# Reshaping a nanobody's interface with acylphosphatase

The target is an acylphosphatase from Planctomycetota, and the sequence here may be one domain of the protein. The binding site centres on an exposed helix, with contributions from a second helix and nearby loop and strand residues. The binder is a nanobody, a single antibody domain with three variable loops, CDR1 to CDR3.

Target sequence: MEKTALKVIFSGRVQGVGFRYNVLSLAGGYRISGYVRNLRDGTVELFAQGDESETEAFINAVCRRMDRYIQDQYRTIVPVEPAIKDFRIKY

Starting nanobody: QVQLVESGGGLVQAGGSLRLSCAASGSISSFRFMGWYRQAPGKQRELVAAITNEGNTYYADSVKGRFTLSRDNAKNTVYLQMNSLKPEDTAVYYCNVALGGEYWGQGTQVTVSS

Here is the predicted structure of the unmutated complex.
Amino acid sequence: MEKTALKVIFSGRVQGVGFRYNVLSLAGGYRISGYVRNLRDGTVELFAQGDESETEAFINAVCRRMDRYIQDQYRTIVPVEPAIKDFRIKY
Amino acid sequence: QVQLVESGGGLVQAGGSLRLSCAASGSISSFRFMGWYRQAPGKQRELVAAITNEGNTYYADSVKGRFTLSRDNAKNTVYLQMNSLKPEDTAVYYCNVALGGEYWGQGTQVTVSS
């Protein structure tokens, strides 16, 4: 099976609201790897990779859980990062 | 399969304290995430406090300085110490962990009277 990697930039009231911790909680339910981090411009970056359906389902679950905080999101297909094998908060 | 049992809820007067416990059937040293959510009637479940296996913590602004999360790996238990309780803290409190999947307990009711 071919892996897909996505990077999503979330904007809105996304920092200081437990966003990254909610993402980490959700990640345990999906067969994906990657990271979530706060960016200096006040957005949150999510990098996720795995099977296409798993990766899409995970990102959609993040959007549903955090819907009230997300004003906008921008998704980009990016290269897979084979060295990343788990899911972590990146500081 | 992980099983979680919350306990320690109850009725308490405003200003009082409670300590919630979440006992796990699996080894909590392998959880990447352990947290407490709460849900008041008619509201969405919200994250109140969380700790990662690296020791990083999160507290919602509404509970900062009043609630403290801790873990006891030997007892496979996560605790939430709740001090200076307010009526707004009234909710069902759920323990949540992540280990290969997201797992929830059954919840424990906390009621804070004025």

Numbering is sequential along each chain and follows no antibody scheme. Every structure and effect on binding below is a computed prediction, plausible perhaps, but unmeasured.

At the start, the binder's Phe33 lies against target Tyr21, Leu24 and Ser25 on the central helix, while its framework residues Tyr37 and Leu47 meet target Asn22. Each round mutates the template, meaning the best nanobody so far, and is judged against it.

## Round 1: Arg32→His + Asn56→Leu + Gly101→Ala

In CDR1, Arg32 forms a salt bridge with target Asp86, close to the like-charged Arg88. Asn56 in CDR2 hydrogen-bonds to target Tyr91, and Gly101 in CDR3 shares a backbone hydrogen bond with target Gly28.

Predicted affinity falls sharply, so the template stays. His32 only grazes target Leu24, Leu56 rests on Tyr91 without a hydrogen bond, and Ala101 keeps the backbone bond. Lost polar contacts may contribute, but no single mutation can be blamed.

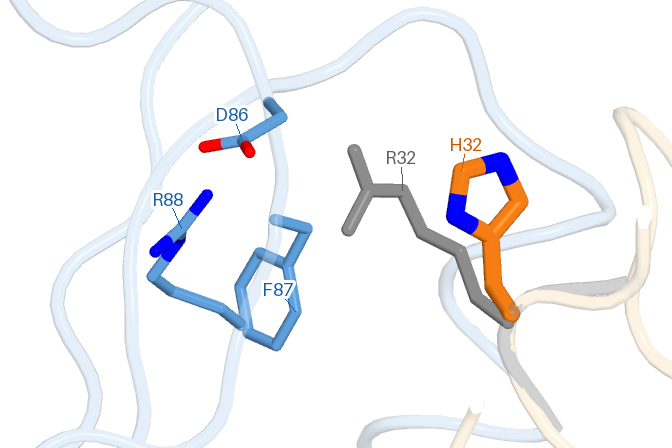
Arg32→His near target Asp86 and Arg88, with the old side chain gray, the new one orange and target residues blue. Each close-up shows one of several predicted models, with close polar atoms joined by dashes; the description keeps to bonds found in a majority of the models.

## Round 2: Tyr58→Ile

Tyr58, in CDR2, lays its ring against target Val17, Gly18 and Tyr21, where a loop enters the helix.

The mutation is predicted to be very harmful and is dropped. Ile58 scarcely reaches target Tyr21 and Ile89, and other contacts disappear, including the salt bridge to Asp86. A short, branched side chain probably cannot replace the broad ring in seating the binder.

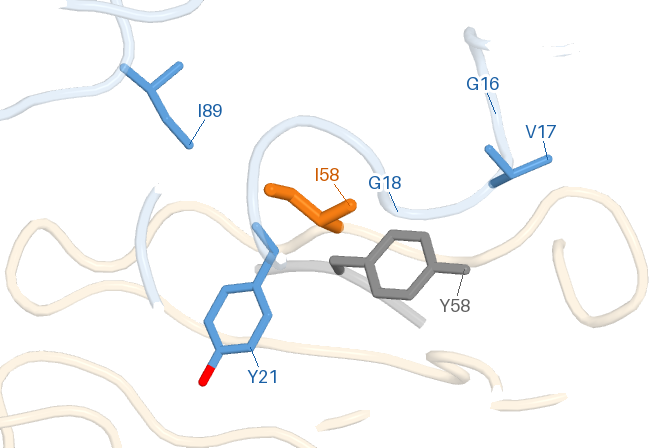
Tyr58→Ile beside target Val17, Gly18, Tyr21 and Ile89.

## Round 3: Phe33→Val + Tyr58→Asp + Gly101→Ile

The rings of Phe33 and Tyr58 both touch target Tyr21, while Gly101 bonds to target Gly28.

Predicted affinity falls steeply, and the template is kept. The variant cannot be placed reliably on the target, so its contacts are unknown. Removing two aromatic rings from the hydrophobic centre is a plausible cause.

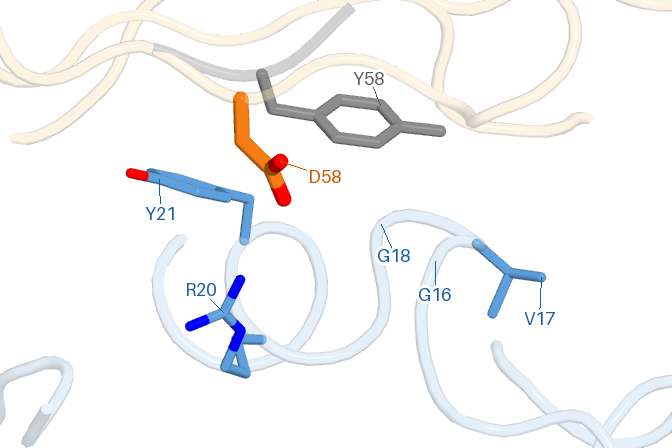
Tyr58→Asp with target Val17, Gly18, Arg20 and Tyr21.

## Round 4: Gly100→Leu

Gly100, in CDR3, just brushes target Gly28.

The change is predicted to be harmless but brings no gain, so it is not adopted. Leu100 makes the same glancing contact, suggesting that the added side chain finds little to bury itself against.

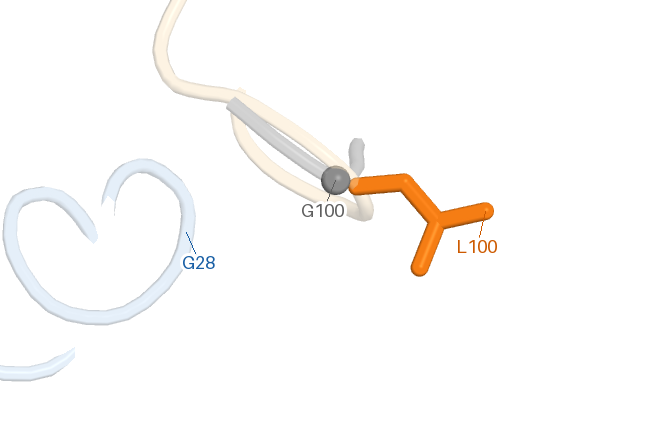
Gly100→Leu next to target Gly28.

## Round 5: Arg32→Ser + Tyr58→Trp

Arg32 pairs with target Asp86, and Tyr58 covers target Val17, Gly18 and Tyr21.

Predicted affinity holds about level, leaving the template in place. Trp58 covers the same patch, although Ser32 has no salt bridge and binder Thr57 loses its backbone hydrogen bond to Tyr21. Another large ring apparently serves where isoleucine does not, though the two mutations could be offsetting each other.

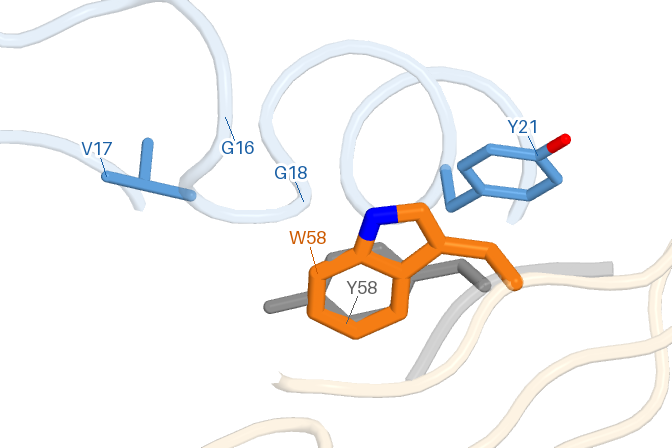
Tyr58→Trp against target Val17, Gly18 and Tyr21.

## Round 6: Gly100→Phe + Glu102→Asp

Gly100 skims target Gly28. Further along CDR3, Glu102 hydrogen-bonds to target Ser25 and forms a salt bridge with Arg65 on the second helix.

This pair is predicted to be harmful and is discarded. Phe100 adds no firm contact, and Asp102 loses both polar interactions. Aspartate keeps the charge but is one carbon shorter, so reach may be the problem.

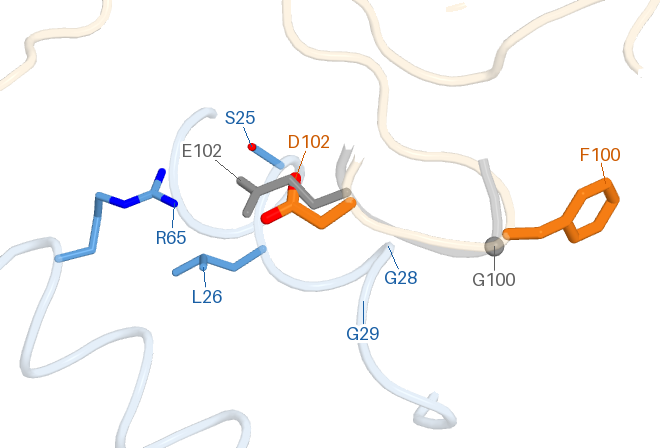
Gly100→Phe + Glu102→Asp near target Ser25, Gly28 and Arg65.

## Round 7: Arg32→His

Arg32, with its salt bridge to target Asp86, now changes alone.

The swap is predicted to be harmless, and the template is unchanged. His32 lightly touches target Leu24 and Phe87. Perhaps repulsion from target Arg88 cancels much of the bridge's value. The loss in round 1 therefore seems to involve the other mutations, or the combination.

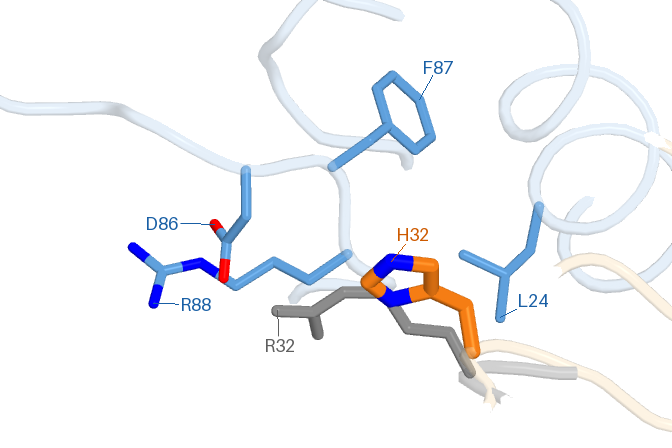
Arg32→His among target Leu24, Asp86, Phe87 and Arg88.

## Round 8: Arg32→Gly + Thr57→Gln + Gly100→Leu

Arg32 meets target Asp86, Thr57 in CDR2 bonds through its backbone to target Tyr21, and Gly100 lies near target Gly28.

A large fall in predicted affinity rules this set out, and no dependable pose emerges. Since Leu100 alone is tolerated, suspicion rests on Gly32, which could loosen CDR1, or on Gln57.

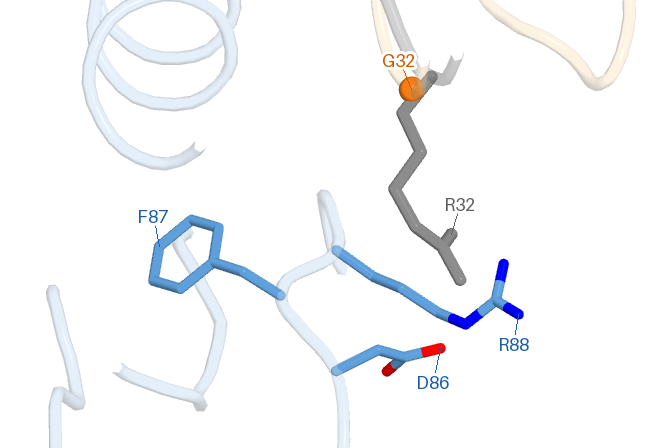
Arg32→Gly, overlaid on the template's pose, near target Asp86, Phe87 and Arg88.

## Round 9: Gly101→Leu

Gly101 makes its backbone hydrogen bond with target Gly28, near the end of the helix.

Predicted affinity rises, and this variant becomes the template. Leu101 only grazes target Gly28 and Gly29. The backbone bond is gone, as are the salt bridge to Asp86 and binder Phe33's contact with target Leu24. These contacts do not explain the gain.

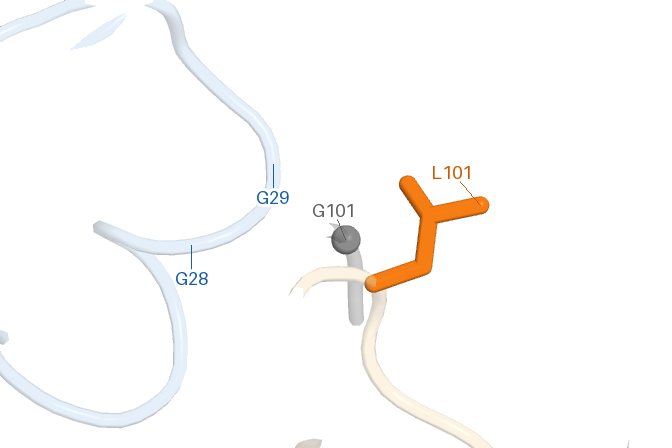
Gly101→Leu beside target Gly28 and Gly29.

## Round 10: Glu54→Asp + Leu101→Gly

Glu54, in CDR2, has no consistent partner, and Leu101 sits lightly by target Gly28 and Gly29.

Together the mutations are predicted to be harmful, so neither is kept. Gly101 regains its backbone bond, binder Phe33 returns to target Leu24, and Asp54 brushes target Tyr91. Undoing round 9 is the simplest explanation, though Asp54 may contribute.

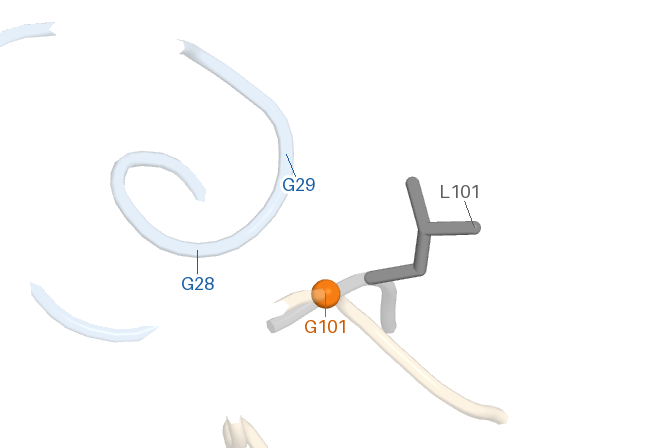
Leu101→Gly beside target Gly28 and Gly29.

## Round 11: Tyr58→Phe + Ala98→Leu + Gly100→Asp

In this template, Tyr58 both covers its patch and hydrogen-bonds to the backbone of target Gly18. In CDR3, Ala98 and Gly100 lie at the edge of target Ser25.

Predicted affinity falls a long way, and the set is rejected. With no trustworthy pose, causes are speculative: Phe58 lacks the bonding hydroxyl, Leu98 may crowd the helix, and Asp100 adds charge beside uncharged residues.

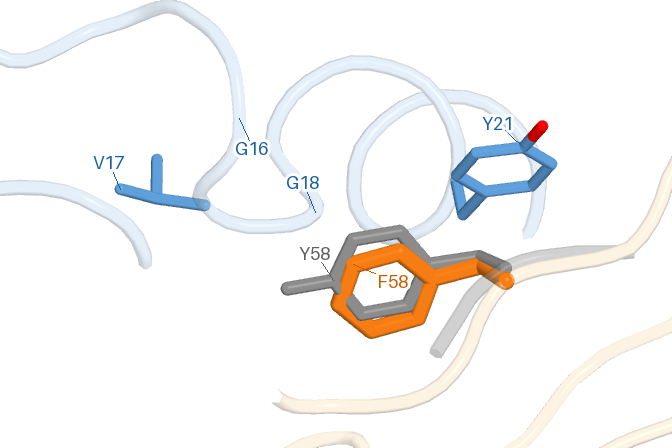
Tyr58→Phe with target Val17, Gly18 and Tyr21.

## Round 12: Arg32→Leu + Glu54→Asp

Arg32 now hydrogen-bonds to the backbone of target Phe87, while Glu54 has no steady contact.

The pair is predicted to be strongly harmful, and the template stands. The binder's placement becomes uncertain. Leucine's side chain cannot donate a hydrogen bond, which may matter, but Asp54 again clouds the comparison.

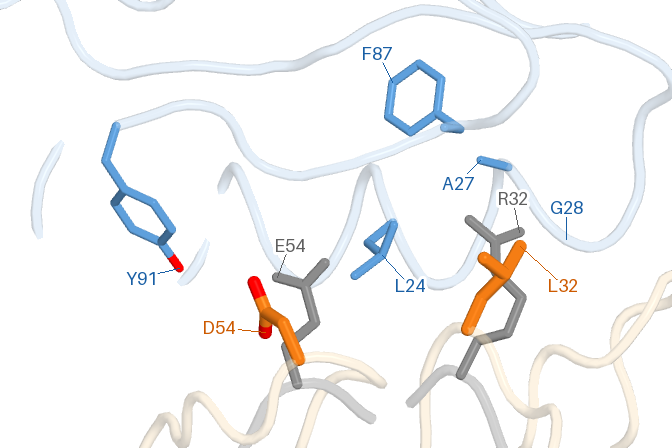
Arg32→Leu + Glu54→Asp with target Leu24, Phe87 and Tyr91.

## Round 13: Arg32→Lys + Gly100→Pro

Arg32 holds the backbone of target Phe87, and Gly100 skims target Ser25, Gly28 and Gly29.

The combination is predicted to be helpful and becomes the template. Lys32 keeps the Phe87 bond and restores the salt bridge to target Asp86, while Pro100 hardly touches the target. Binder Phe33 regains target Leu24 and binder Tyr37 engages Ser25, though some packing elsewhere is lost. Lysine may fit better, or proline may stiffen CDR3; the two effects cannot be separated.

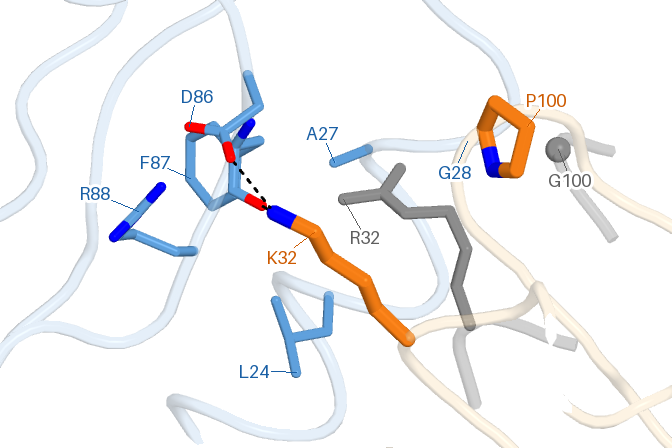
Arg32→Lys + Gly100→Pro near target Gly28, Asp86 and Phe87.

## Round 14: Lys32→Leu

Lys32 links target Asp86 and the Phe87 backbone.

Predicted affinity falls heavily, so lysine stays. No reliable pose is found. Because histidine and serine are tolerated on the starting template, lost charge may be only part of the reason: a hydrophobic side chain probably suits this polar edge poorly.

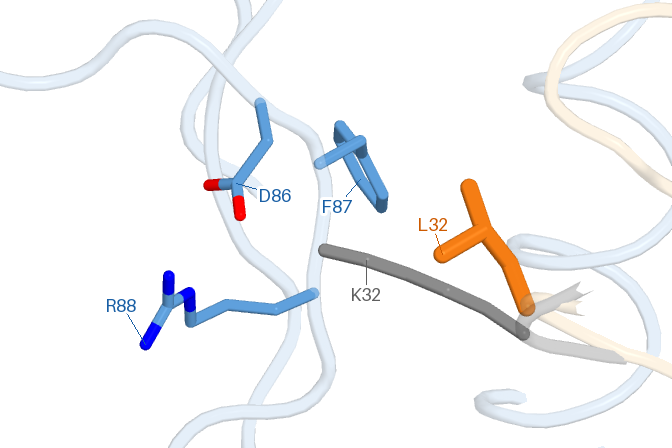
Lys32→Leu, overlaid on the template's pose, near target Asp86, Phe87 and Arg88.

## Round 15: Thr57→Asp + Leu99→Asn

Thr57 bonds through its backbone to target Tyr21. Leu99, in CDR3, nestles among target Leu24, Ala27, Gly28 and Phe87.

These mutations are predicted to be very harmful and are left behind. Asp57 preserves the backbone bond, whereas Asn99 trades the packing for a hydrogen bond to Leu24's backbone. Binder Tyr37 also releases target Ser25. Uncovering the hydrophobic patch is the likelier cost, although Asp57 is not cleared.

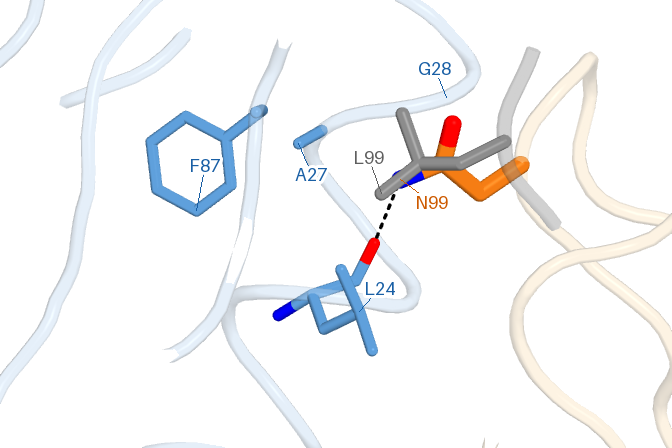
Leu99→Asn among target Leu24, Ala27, Gly28 and Phe87.

## Round 16: Phe33→Ile + Asn56→Asp + Leu99→Arg

Phe33 covers target Tyr21, Leu24 and Ser25, Asn56 bonds to target Tyr91, and Leu99 fills the hydrophobic patch.

Predicted affinity falls, and the template remains. Ile33 and Asp56 keep their predecessors' partners, but Arg99 finds no stable contact. This again suggests that position 99 needs a nonpolar side chain, without isolating it.

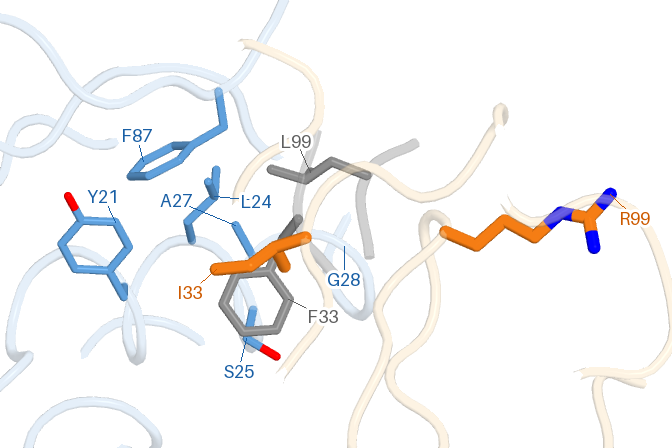
Phe33→Ile + Leu99→Arg with target Tyr21, Leu24, Ser25 and Phe87.

## Round 17: Thr52→Val + Leu101→Gly + Glu102→Thr

Thr52, in CDR2, rests on target Tyr21, and Leu101 grazes target Gly28. Glu102 now lies against Gly28 and Gly29, sharing a backbone hydrogen bond with the former.

Predicted affinity rises, and all three mutations enter the template. Val52 stays on Tyr21, Gly101 takes over the Gly28 bond, and Thr102 hydrogen-bonds to the backbone of target Ser25. Binder Asn56 and Leu99 lose target Tyr91 and Phe87, respectively. Valine may suit the aromatic ring better than polar threonine does. Glycine's return, part of a loss in round 10, may be favored by its new neighbours or simply outweighed.

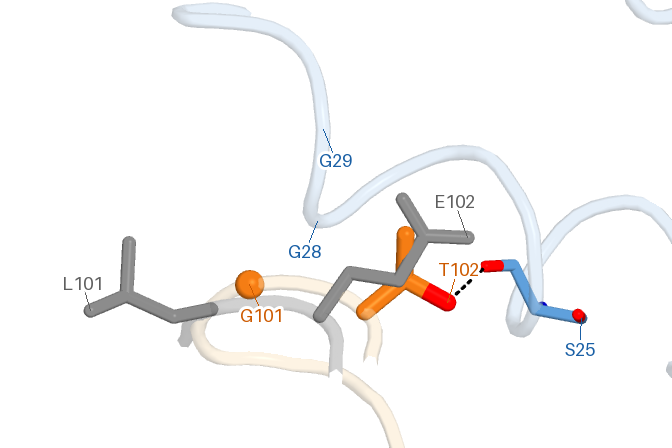
Leu101→Gly + Glu102→Thr beside target Ser25, Gly28 and Gly29.

## The resulting design

The round 17 variant is the best overall, with predicted affinity far above the start and a confidently modelled interface. It carries Arg32→Lys + Thr52→Val + Gly100→Pro + Glu102→Thr.

Final nanobody: QVQLVESGGGLVQAGGSLRLSCAASGSISSFKFMGWYRQAPGKQRELVAAIVNEGNTYYADSVKGRFTLSRDNAKNTVYLQMNSLKPEDTAVYYCNVALPGTYWGQGTQVTVSS

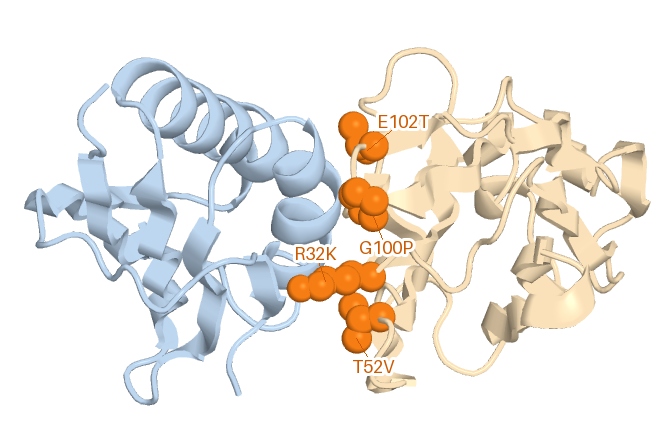
The final complex, with the target pale blue, the binder pale orange and side chains that differ from the start as orange spheres.

## What this target wants

The predictions favor hydrophobic cover along the central helix. Binder Phe33, Leu47, Ala50, Val52 and Tyr58 surround target Tyr21, and position 58 does best with a large aromatic side chain, tyrosine or possibly tryptophan. Binder Leu99 suits the patch formed by target Leu24, Ala27 and Gly28.

Polar contacts frame this core. Binder Tyr37, Asn96 and Thr102 hydrogen-bond to target Ser25, and binder Lys32 reaches target Asp86 and the Phe87 backbone. Binder positions 100 to 102 are best judged together, with Pro100, Gly101 and Thr102 in the most favored design.

The clearest things to avoid are isoleucine at 58 and leucine at 32, each predicted to be very harmful alone. Combined mutations also argue, less firmly, against polar or charged residues at 99 and aspartate at 102.